# Substitutions in a minibinder against corrinoid adenosyltransferase

The target is a corrinoid adenosyltransferase from Bacillota.

Target sequence: MKITTKTGDQGSTDVRNQRLEKDHPLIGTLGLIDEVMASFIYAQANYPEKLDEFKDRVQELVLMSAIVAGYKTIDAFKQELITNLETTIDAVQHLDLDWYYPFNDVYRATLNVLRTQVRKMERSIIATFKETTDYPIIRIYVNRLSDYIFALMNKV

Starting binder sequence: RRRRRRRRRGRDDEDDALVLLFILIQYLAVRRVIRDSGGTSSAYAFLEDLERRAAAYDVDAVDFDDDEGLDPDAILAAVRARLRRRR

Predicted complex (target, then binder):
């Protein structure tokens, strides 16, 4: 019974599966930028006094999205966006980074979820740049972004 | 006092403008990929979700020459209106 449609089911299934599996890599990357944006906003909304600076990160991600999508030139992505992240990273780098498990610490747990999502987005961006236009300054920014979140987890 | 409420609304208006701009970027990019490379169920679901988000900011999908979707000019107008109130 389930084999009676081998020709139809297998052929139709293969075409549908191939079509569904042939997402342009940019679709996946746009979705992950959206997810990371949502997580930055979630963190900011829960800790508006500590994480007001996340509004700037959101603006930077919107700019990054516009460049990746081809609606702005890479010239709009300035080096100081990276330097600003590195300022925060450097503030904790020389110190005793005794990061513990964020159990019972919702602030650091929220930041750690965001950090892992940023790392997932970074992998997707690298894969997309292999098939489209490579932007080294964006790769560096996204790489620093997860370190910046880790630094915030160790700062207060 | 009204000044304090305006300042909070100005910040909210700026946030809303940024969100609308992000929605526009995502929408145009996904539509272009669908046009140039073909669509998937996930790509169309992404567009529908972006339309729902824009509607929450009072920008509705419209029928346009056998096409249905967000009008980029309507989104940009909504962005500009929010930023003018900020000033």
């Amino acid at each position: 019974m389930k084999i009676t449609t081998k020709t139809g089911d297998q052929g139709s299934t293969d075409v549908r599966n191939q079509r569904l599996e042939k997402d342009h890599p940019l679709i996946g990357t746009l979705g992950l930028i959206d997810e990371v944006m949502a997580s930055f906003i979630y963190a900011q909304a829960n800790y508006p006094e500590k994480l007001d600076e996340f509004k700037d990160r959101v603006q930077e991600l919107v700019l990054m999205s516009a460049i990746v999508a081809g609606y702005k030139t890479i010239d709009a992505f300035k080096q100081e966006l990276i330097t600003n992240l590195e300022t925060t990273i450097d503030a904790v780098q020389h110190l005793d980074l005794d990061w513990y498990y964020p159990f019972n610490d919702v602030y650091r747990a929220t930041l750690n979820v965001l950090r892992t999502q940023v790392r997932k987005m970074e992998r997707s961006i690298i894969a997309t740049f292999k098939e489209t236009t490579d932007y080294p300054i964006i790769r560096i920014y996204v790489n620093r972004l997860s370190d910046y979140i880790f630094a915030l987890m160790n700062k207060v | 006092r009204r000044r304090r409420r305006r300042r909070r609304r100005g910040r909210d208006d700026e946030d809303d403008a940024l969100v609308l701009l992000f929605i526009l970027i995502q929408y145009l990019a996904v539509r272009r990929v669908i046009r140039d490379s073909g669509g998937t169920s996930s790509a169309y679901a992404f567009l529908e979700d972006l339309e729902r988000r824009a509607a929450a900011y009072d920008v509705d999908a419209v029928d346009f020459d056998d096409d249905e979707g967000l009008d980029p000019d309507a989104i940009l107008a909504a962005v500009r209106a929010r930023l003018r109130r900020r000033r």

All structures here are computed, and every judgment of binding rests on those models rather than on measurement.

1. D15L, V19I, F46Y and D49E together give a predicted improvement on the starting design, the first template. In the binder's first helix, Leu15 trades a salt bridge with target Lys55 for packing against it, and Ile19 grazes target Met37 and Ile41. In the second helix, Tyr46 lies against target Asp34, whereas Phe46 lay against target Leu30 and Gly31. Position 49 makes no steady contact either way. Tyrosine's hydroxyl may suit an acidic neighbor, but no single substitution can be credited. All four enter the template.

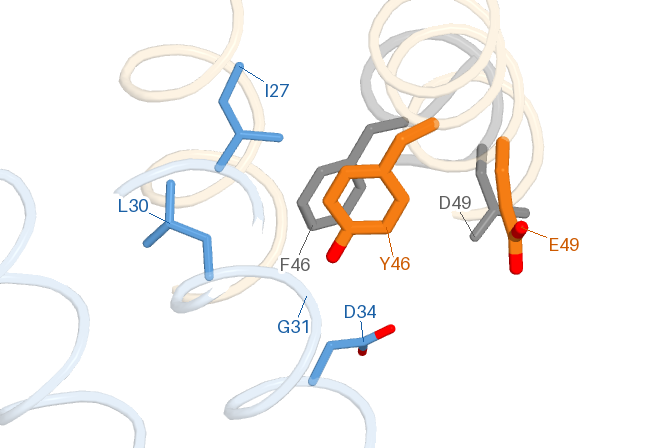
F46Y and D49E near target Ile27, Leu30, Gly31 and Asp34, with old side chains gray, new ones orange and target residues blue. Dashes in these pictures mark polar contacts in a single prediction; the text counts only contacts that most of the models share.

2. The predicted affinity of the R11E variant comes out about even with the template's. Arg11, in the first helix, has no steady contact, while Glu11 packs against target Lys55 and forms a salt bridge with it. The new negative charge also sits near target Asp52, so attraction and repulsion may cancel. The template keeps Arg11.

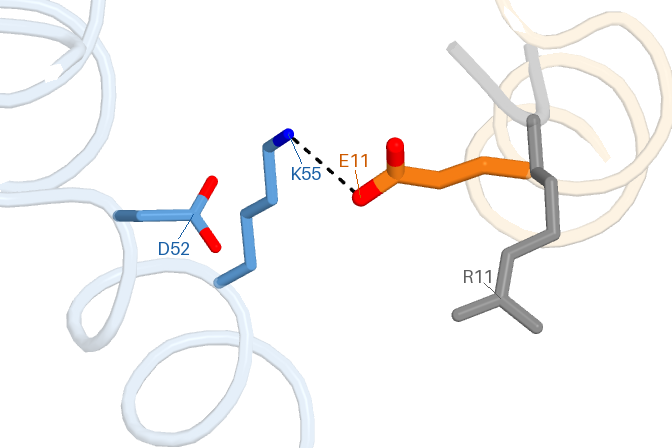
R11E with target Asp52 and Lys55.

3. Relative to the template, E48R makes the modelled interaction neither stronger nor weaker. Neither side chain at this second-helix position holds a contact with the target, which probably explains why reversing the charge matters so little. Glu48 stays.

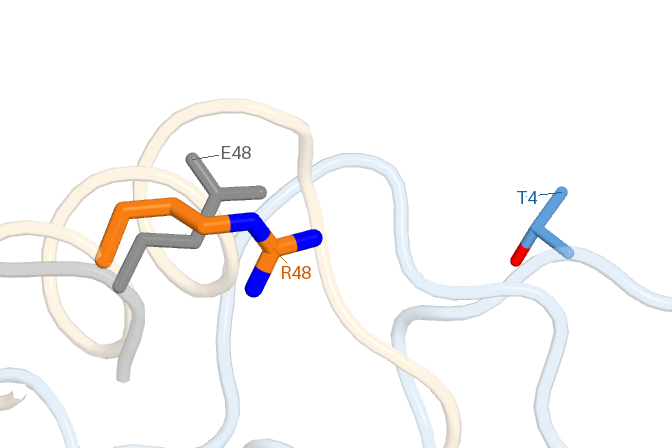
E48R with target Thr4.

4. Where G39M is made, predicted affinity slips. Gly39, in the loop after the first helix, brushes target Asp23. Met39 finds no steady partner, and neighboring binder Thr40 stops packing against Asp23. Glycine allows backbone angles that other residues resist, so the loop may need it to position Thr40. The substitution is dropped.

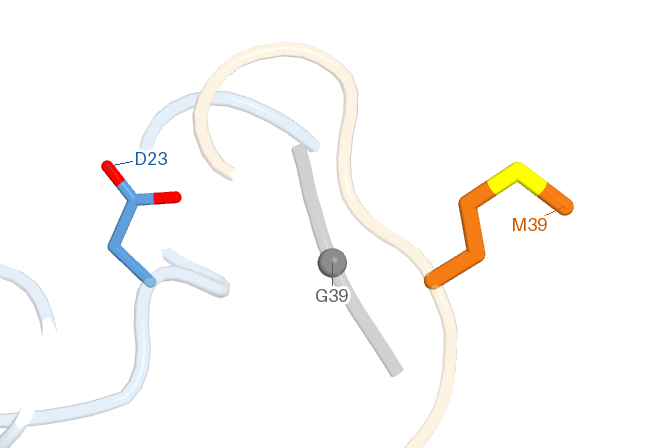
G39M with target Asp23.

5. P72F is a predicted improvement on the template. Pro72, in the third helix, has no steady contact, whereas Phe72 packs against target Leu63, Ala66 and Lys72 and forms a backbone hydrogen bond with target Tyr71. The pose shifts, bringing binder Leu21 onto target Val62 and binder Ala29 onto target Ala69, while binder Leu28 and Ala29 lose backbone hydrogen bonds to Tyr71. The ring plausibly helps by covering additional nonpolar surface. Phe72 joins the template.

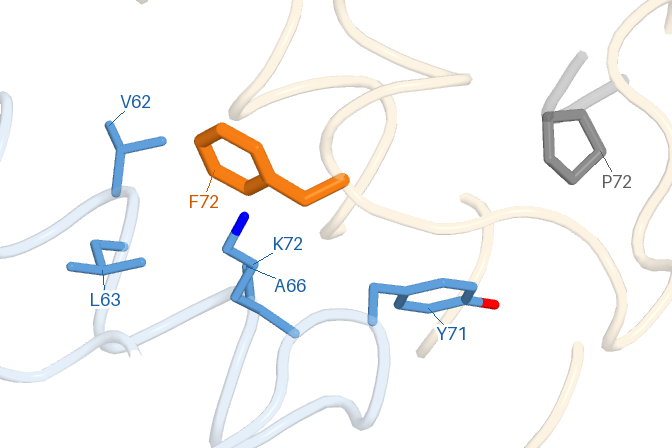
P72F with target Val62, Leu63, Ala66, Tyr71 and Lys72, the old binder laid onto the new pose.

6. Set against the template, the L15I variant comes out level in computed affinity. Leu15 packs against target Lys55, and Ile15 does not. Binder Leu18 also leaves target Val58, while binder Asp66 meets target Tyr71. The packing at position 15 therefore seems dispensable. Leu15 remains.

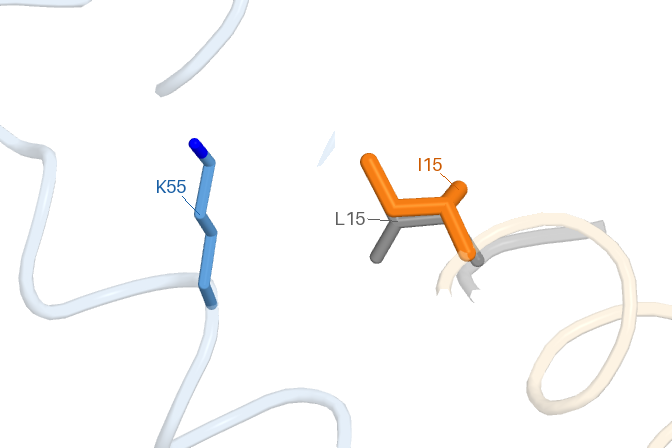
L15I with target Lys55.

7. F72L makes the predicted interaction weaker than the template's. Leu72 keeps none of the ring's contacts with target Leu63, Ala66, Tyr71 and Lys72, and binder Leu21 loses target Val62, although binder Leu28 regains its backbone hydrogen bond to Tyr71. Hydrophobicity alone appears insufficient here, and the size and flat face of phenylalanine may be what count. Phe72 is retained.

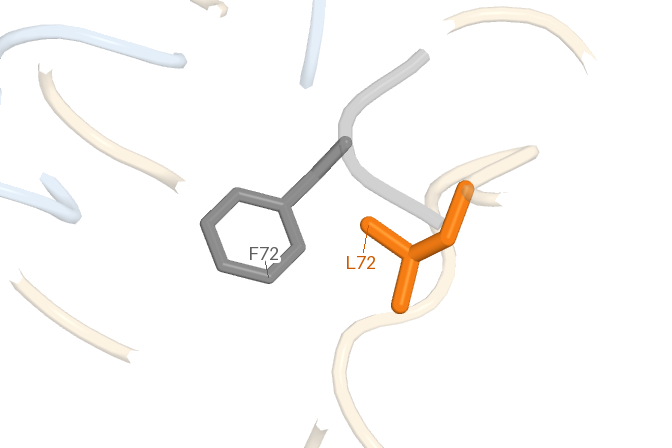
F72L, with the old binder laid onto the new pose.

8. With L28V, S41Y, Y44R and F72V, modelled affinity falls. Leu28, in the first helix, rests against target Tyr71, which the shorter Val28 hardly reaches. Val72 packs against Tyr71 but gives up target Leu63, Ala66 and Lys72. Tyr41 and Arg44, in the second helix, make no steady contact, and their predecessors offered little or none. Shrinking two interface side chains is a likely cause, though the four effects cannot be separated. None is kept.

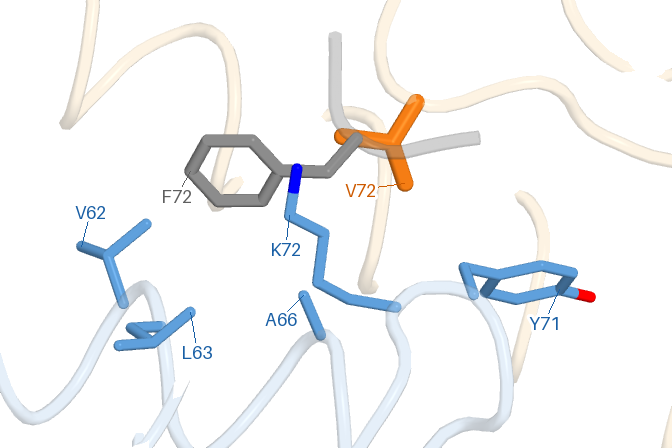
F72V with target Val62, Leu63, Ala66, Tyr71 and Lys72.

9. F22A is a predicted regression from the template. From the first helix, Phe22 spans target Ile33, Asp34, Met37, Val62 and Ser65, whereas Ala22 reaches only Met37 and Val62. Nearby, binder Gln26 loses its packing on target Leu30 and its hydrogen bond to Ser65. A methyl group presumably leaves this largely nonpolar site underfilled. Phe22 stays.

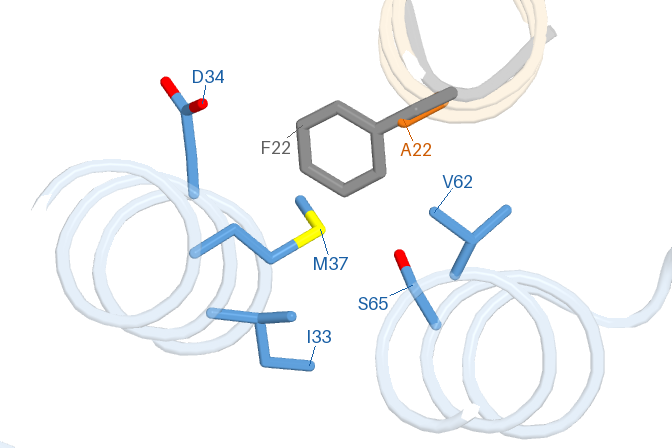
F22A with target Ile33, Asp34, Met37, Val62 and Ser65.

10. The variant carrying R11K, L18F, I25F and Y44F comes out about even in predicted affinity. In the first helix, Phe25 extends Ile25's contact with target Ala66 to Val62, Ser65 and Tyr71. Phe18 keeps target Gln59 and Val62 but loses Val58. Lys11 packs against target Lys55, which Arg11 only approached, and Phe44 loses a faint contact with target Asn17. Binder Leu21, Ala29 and Ile75 each lose packing, so the larger rings may redistribute contact without adding to it. The template is unchanged.

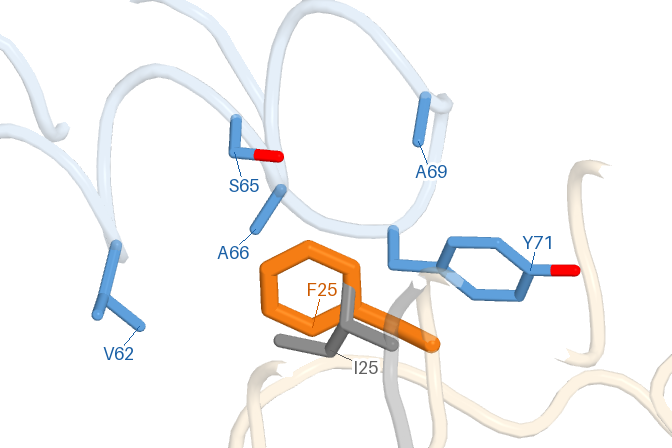
I25F with target Val62, Ser65, Ala66, Ala69 and Tyr71.

11. Relative to the template, R11N, F22L, I25D and I34V make the predicted interaction far weaker. The model cannot place this binder with confidence, so its contacts are unknown. Of these first-helix positions, 11 and 34 are peripheral in the template, while Phe22 fills its broad site and Ile25 packs against target Ala66. Shrinking the ring and putting a charge against nonpolar surface are plausible, but unproven, causes. All four are discarded.

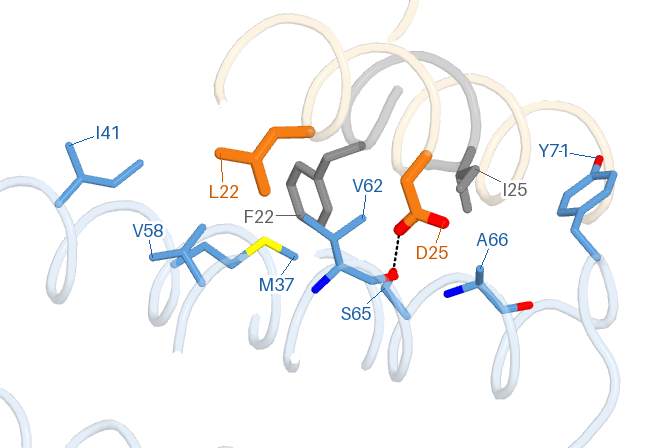
F22L and I25D with target Met37, Ile41, Val58, Val62, Ser65, Ala66 and Tyr71.

12. Where I25S is made, computed affinity drops sharply. Ile25 packs against target Ala66, but Ser25 only skims target Ser65, Ala69 and Tyr71. Binder Ser42 gains a hydrogen bond to target Asp23 as binder Thr40 loses one. Since this substitution stands alone, and phenylalanine was tolerated in trial 10, the position appears to need nonpolar bulk. Ile25 remains.

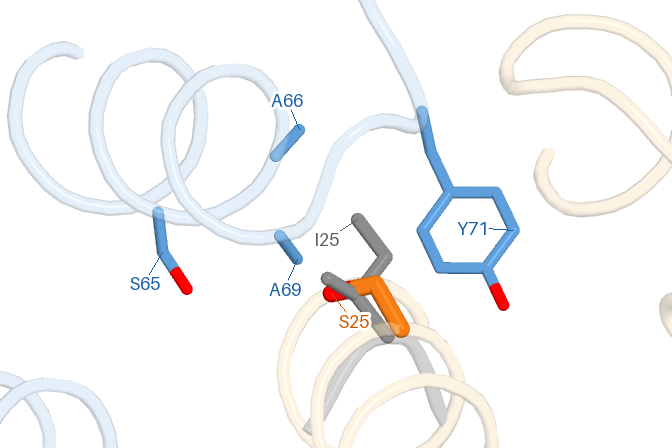
I25S with target Ser65, Ala66, Ala69 and Tyr71.

13. L28W, I34F, Y46F and D73K together are a large predicted regression. Tyr46 hydrogen-bonds to target Asp34 in the template, whereas Phe46 lacks the hydroxyl and packs against target Leu30 and Gly31. In the third helix, Lys73 forfeits Asp73's salt bridge with target Lys72. Trp28 adds target Gly70 to the Tyr71 contact, and Phe34 loses faint contacts with target Arg16 and Ile27. The pose shifts, and binder Gln26 and Arg32 lose hydrogen bonds to target Ser65 and Tyr71, respectively. These polar losses may jointly explain the result. The template stands.

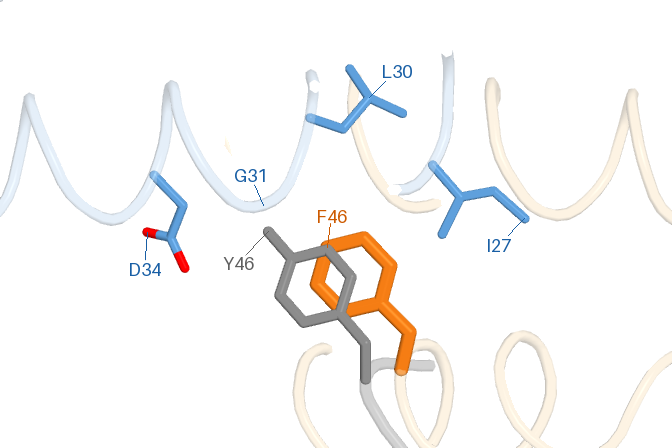
Y46F with target Ile27, Leu30, Gly31 and Asp34.

14. The predicted affinity of the variant with F22K, I25W, R32I and S37I comes out far behind the template's. No reliable pose emerges, so only the old first-helix contacts offer clues. Lysine puts a charge in place of the Phe22 ring, and tryptophan may crowd target Ala66. Ile32 cannot reproduce Arg32's side-chain hydrogen bonds to target Tyr71 and the Ala69 backbone. Ser37 only brushed target Leu20 and His24. Blame cannot be apportioned, and none is carried forward.

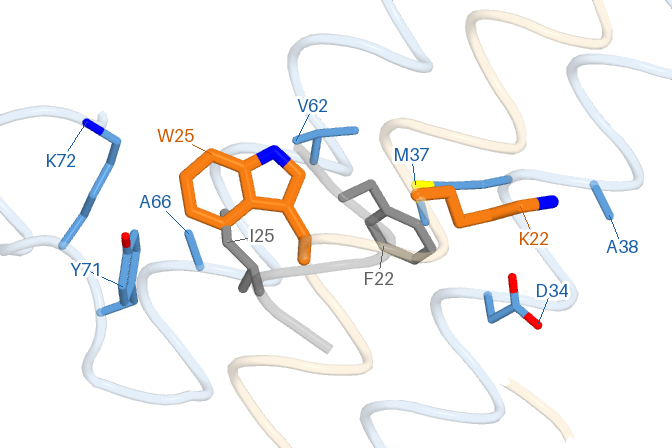
F22K and I25W with target Asp34, Met37, Ala38, Val62, Ala66, Tyr71 and Lys72.

15. E48H leaves the modelled interaction about as strong as the template's. Histidine, like glutamate and arginine at this position, makes no steady contact with the target. Binder Ala29 comes off target Ala69 without evident cost. Glu48 is again retained.

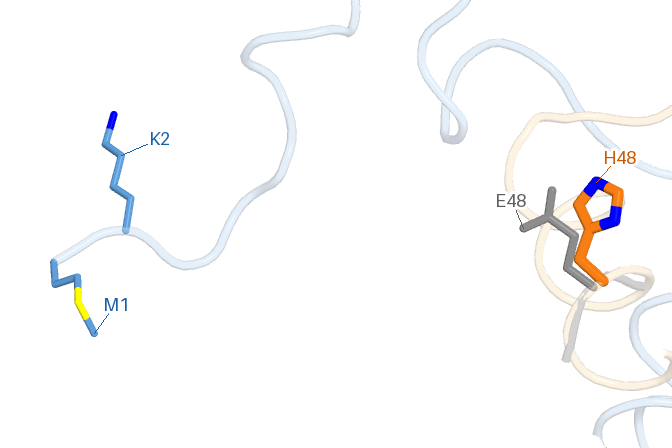
E48H with target Met1 and Lys2.

16. With V30T, predicted affinity climbs. Val30, in the first helix, grazes target Leu30, and the similarly shaped but more polar Thr30 grazes both Leu30 and Ile27. These light contacts do not explain the gain. A subtle reseating may contribute: binder Ile25 gains target Ser65, Ala29 a backbone hydrogen bond to target Tyr71, and Tyr46 packing on target Asp34, while binder Leu15 and Leu18 leave target Lys55 and Val58. Thr30 enters the template.

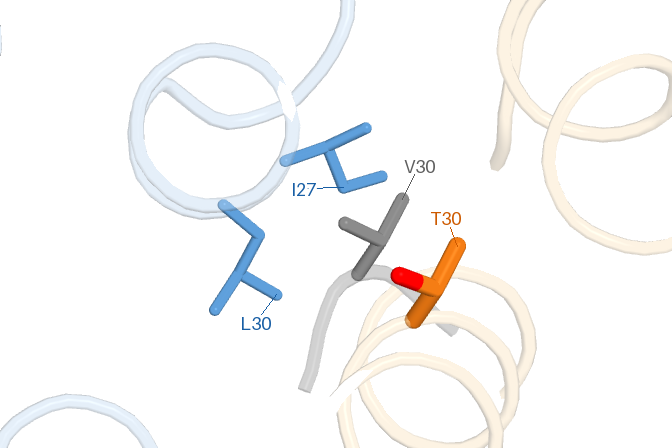
V30T with target Ile27 and Leu30.

The best design carries D15L, V19I, V30T, F46Y, D49E and P72F. It is predicted to bind far better than the starting design, and its interface is modelled with confidence.

Final binder sequence: RRRRRRRRRGRDDELDALILLFILIQYLATRRVIRDSGGTSSAYAYLEELERRAAAYDVDAVDFDDDEGLDFDAILAAVRARLRRRR

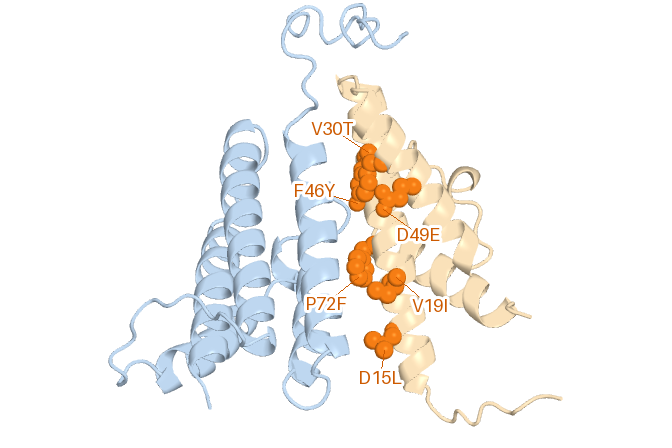
The final complex, with the target pale blue, the binder pale orange and the side chains that differ from the start as orange spheres.

Against this target, the predictions favor three nonpolar anchors on the binder, each supported by single substitutions. Phenylalanine at 22 covers the site around target Ile33, Met37 and Val62, isoleucine at 25 meets target Ser65 and Ala66, and phenylalanine at 72 lies against target Ala66 and Lys72. They also favor glycine over methionine at 39 and threonine over valine at 30.

The best model surrounds these anchors with hydrogen bonds and salt bridges whose individual worth is untested. Binder Gln26 pairs with target Leu30 and Ser65, Arg32 with target Ala69 and Tyr71, Thr40 with target Asp23, and Tyr46 and Arg53 with target Asp34. Binder positions 11, 15 and 48 appear tolerant of the residues tried singly. The predictions argue against shrinking the anchors and, less directly, against placing charges at 22 or 25 or removing several polar contacts at once.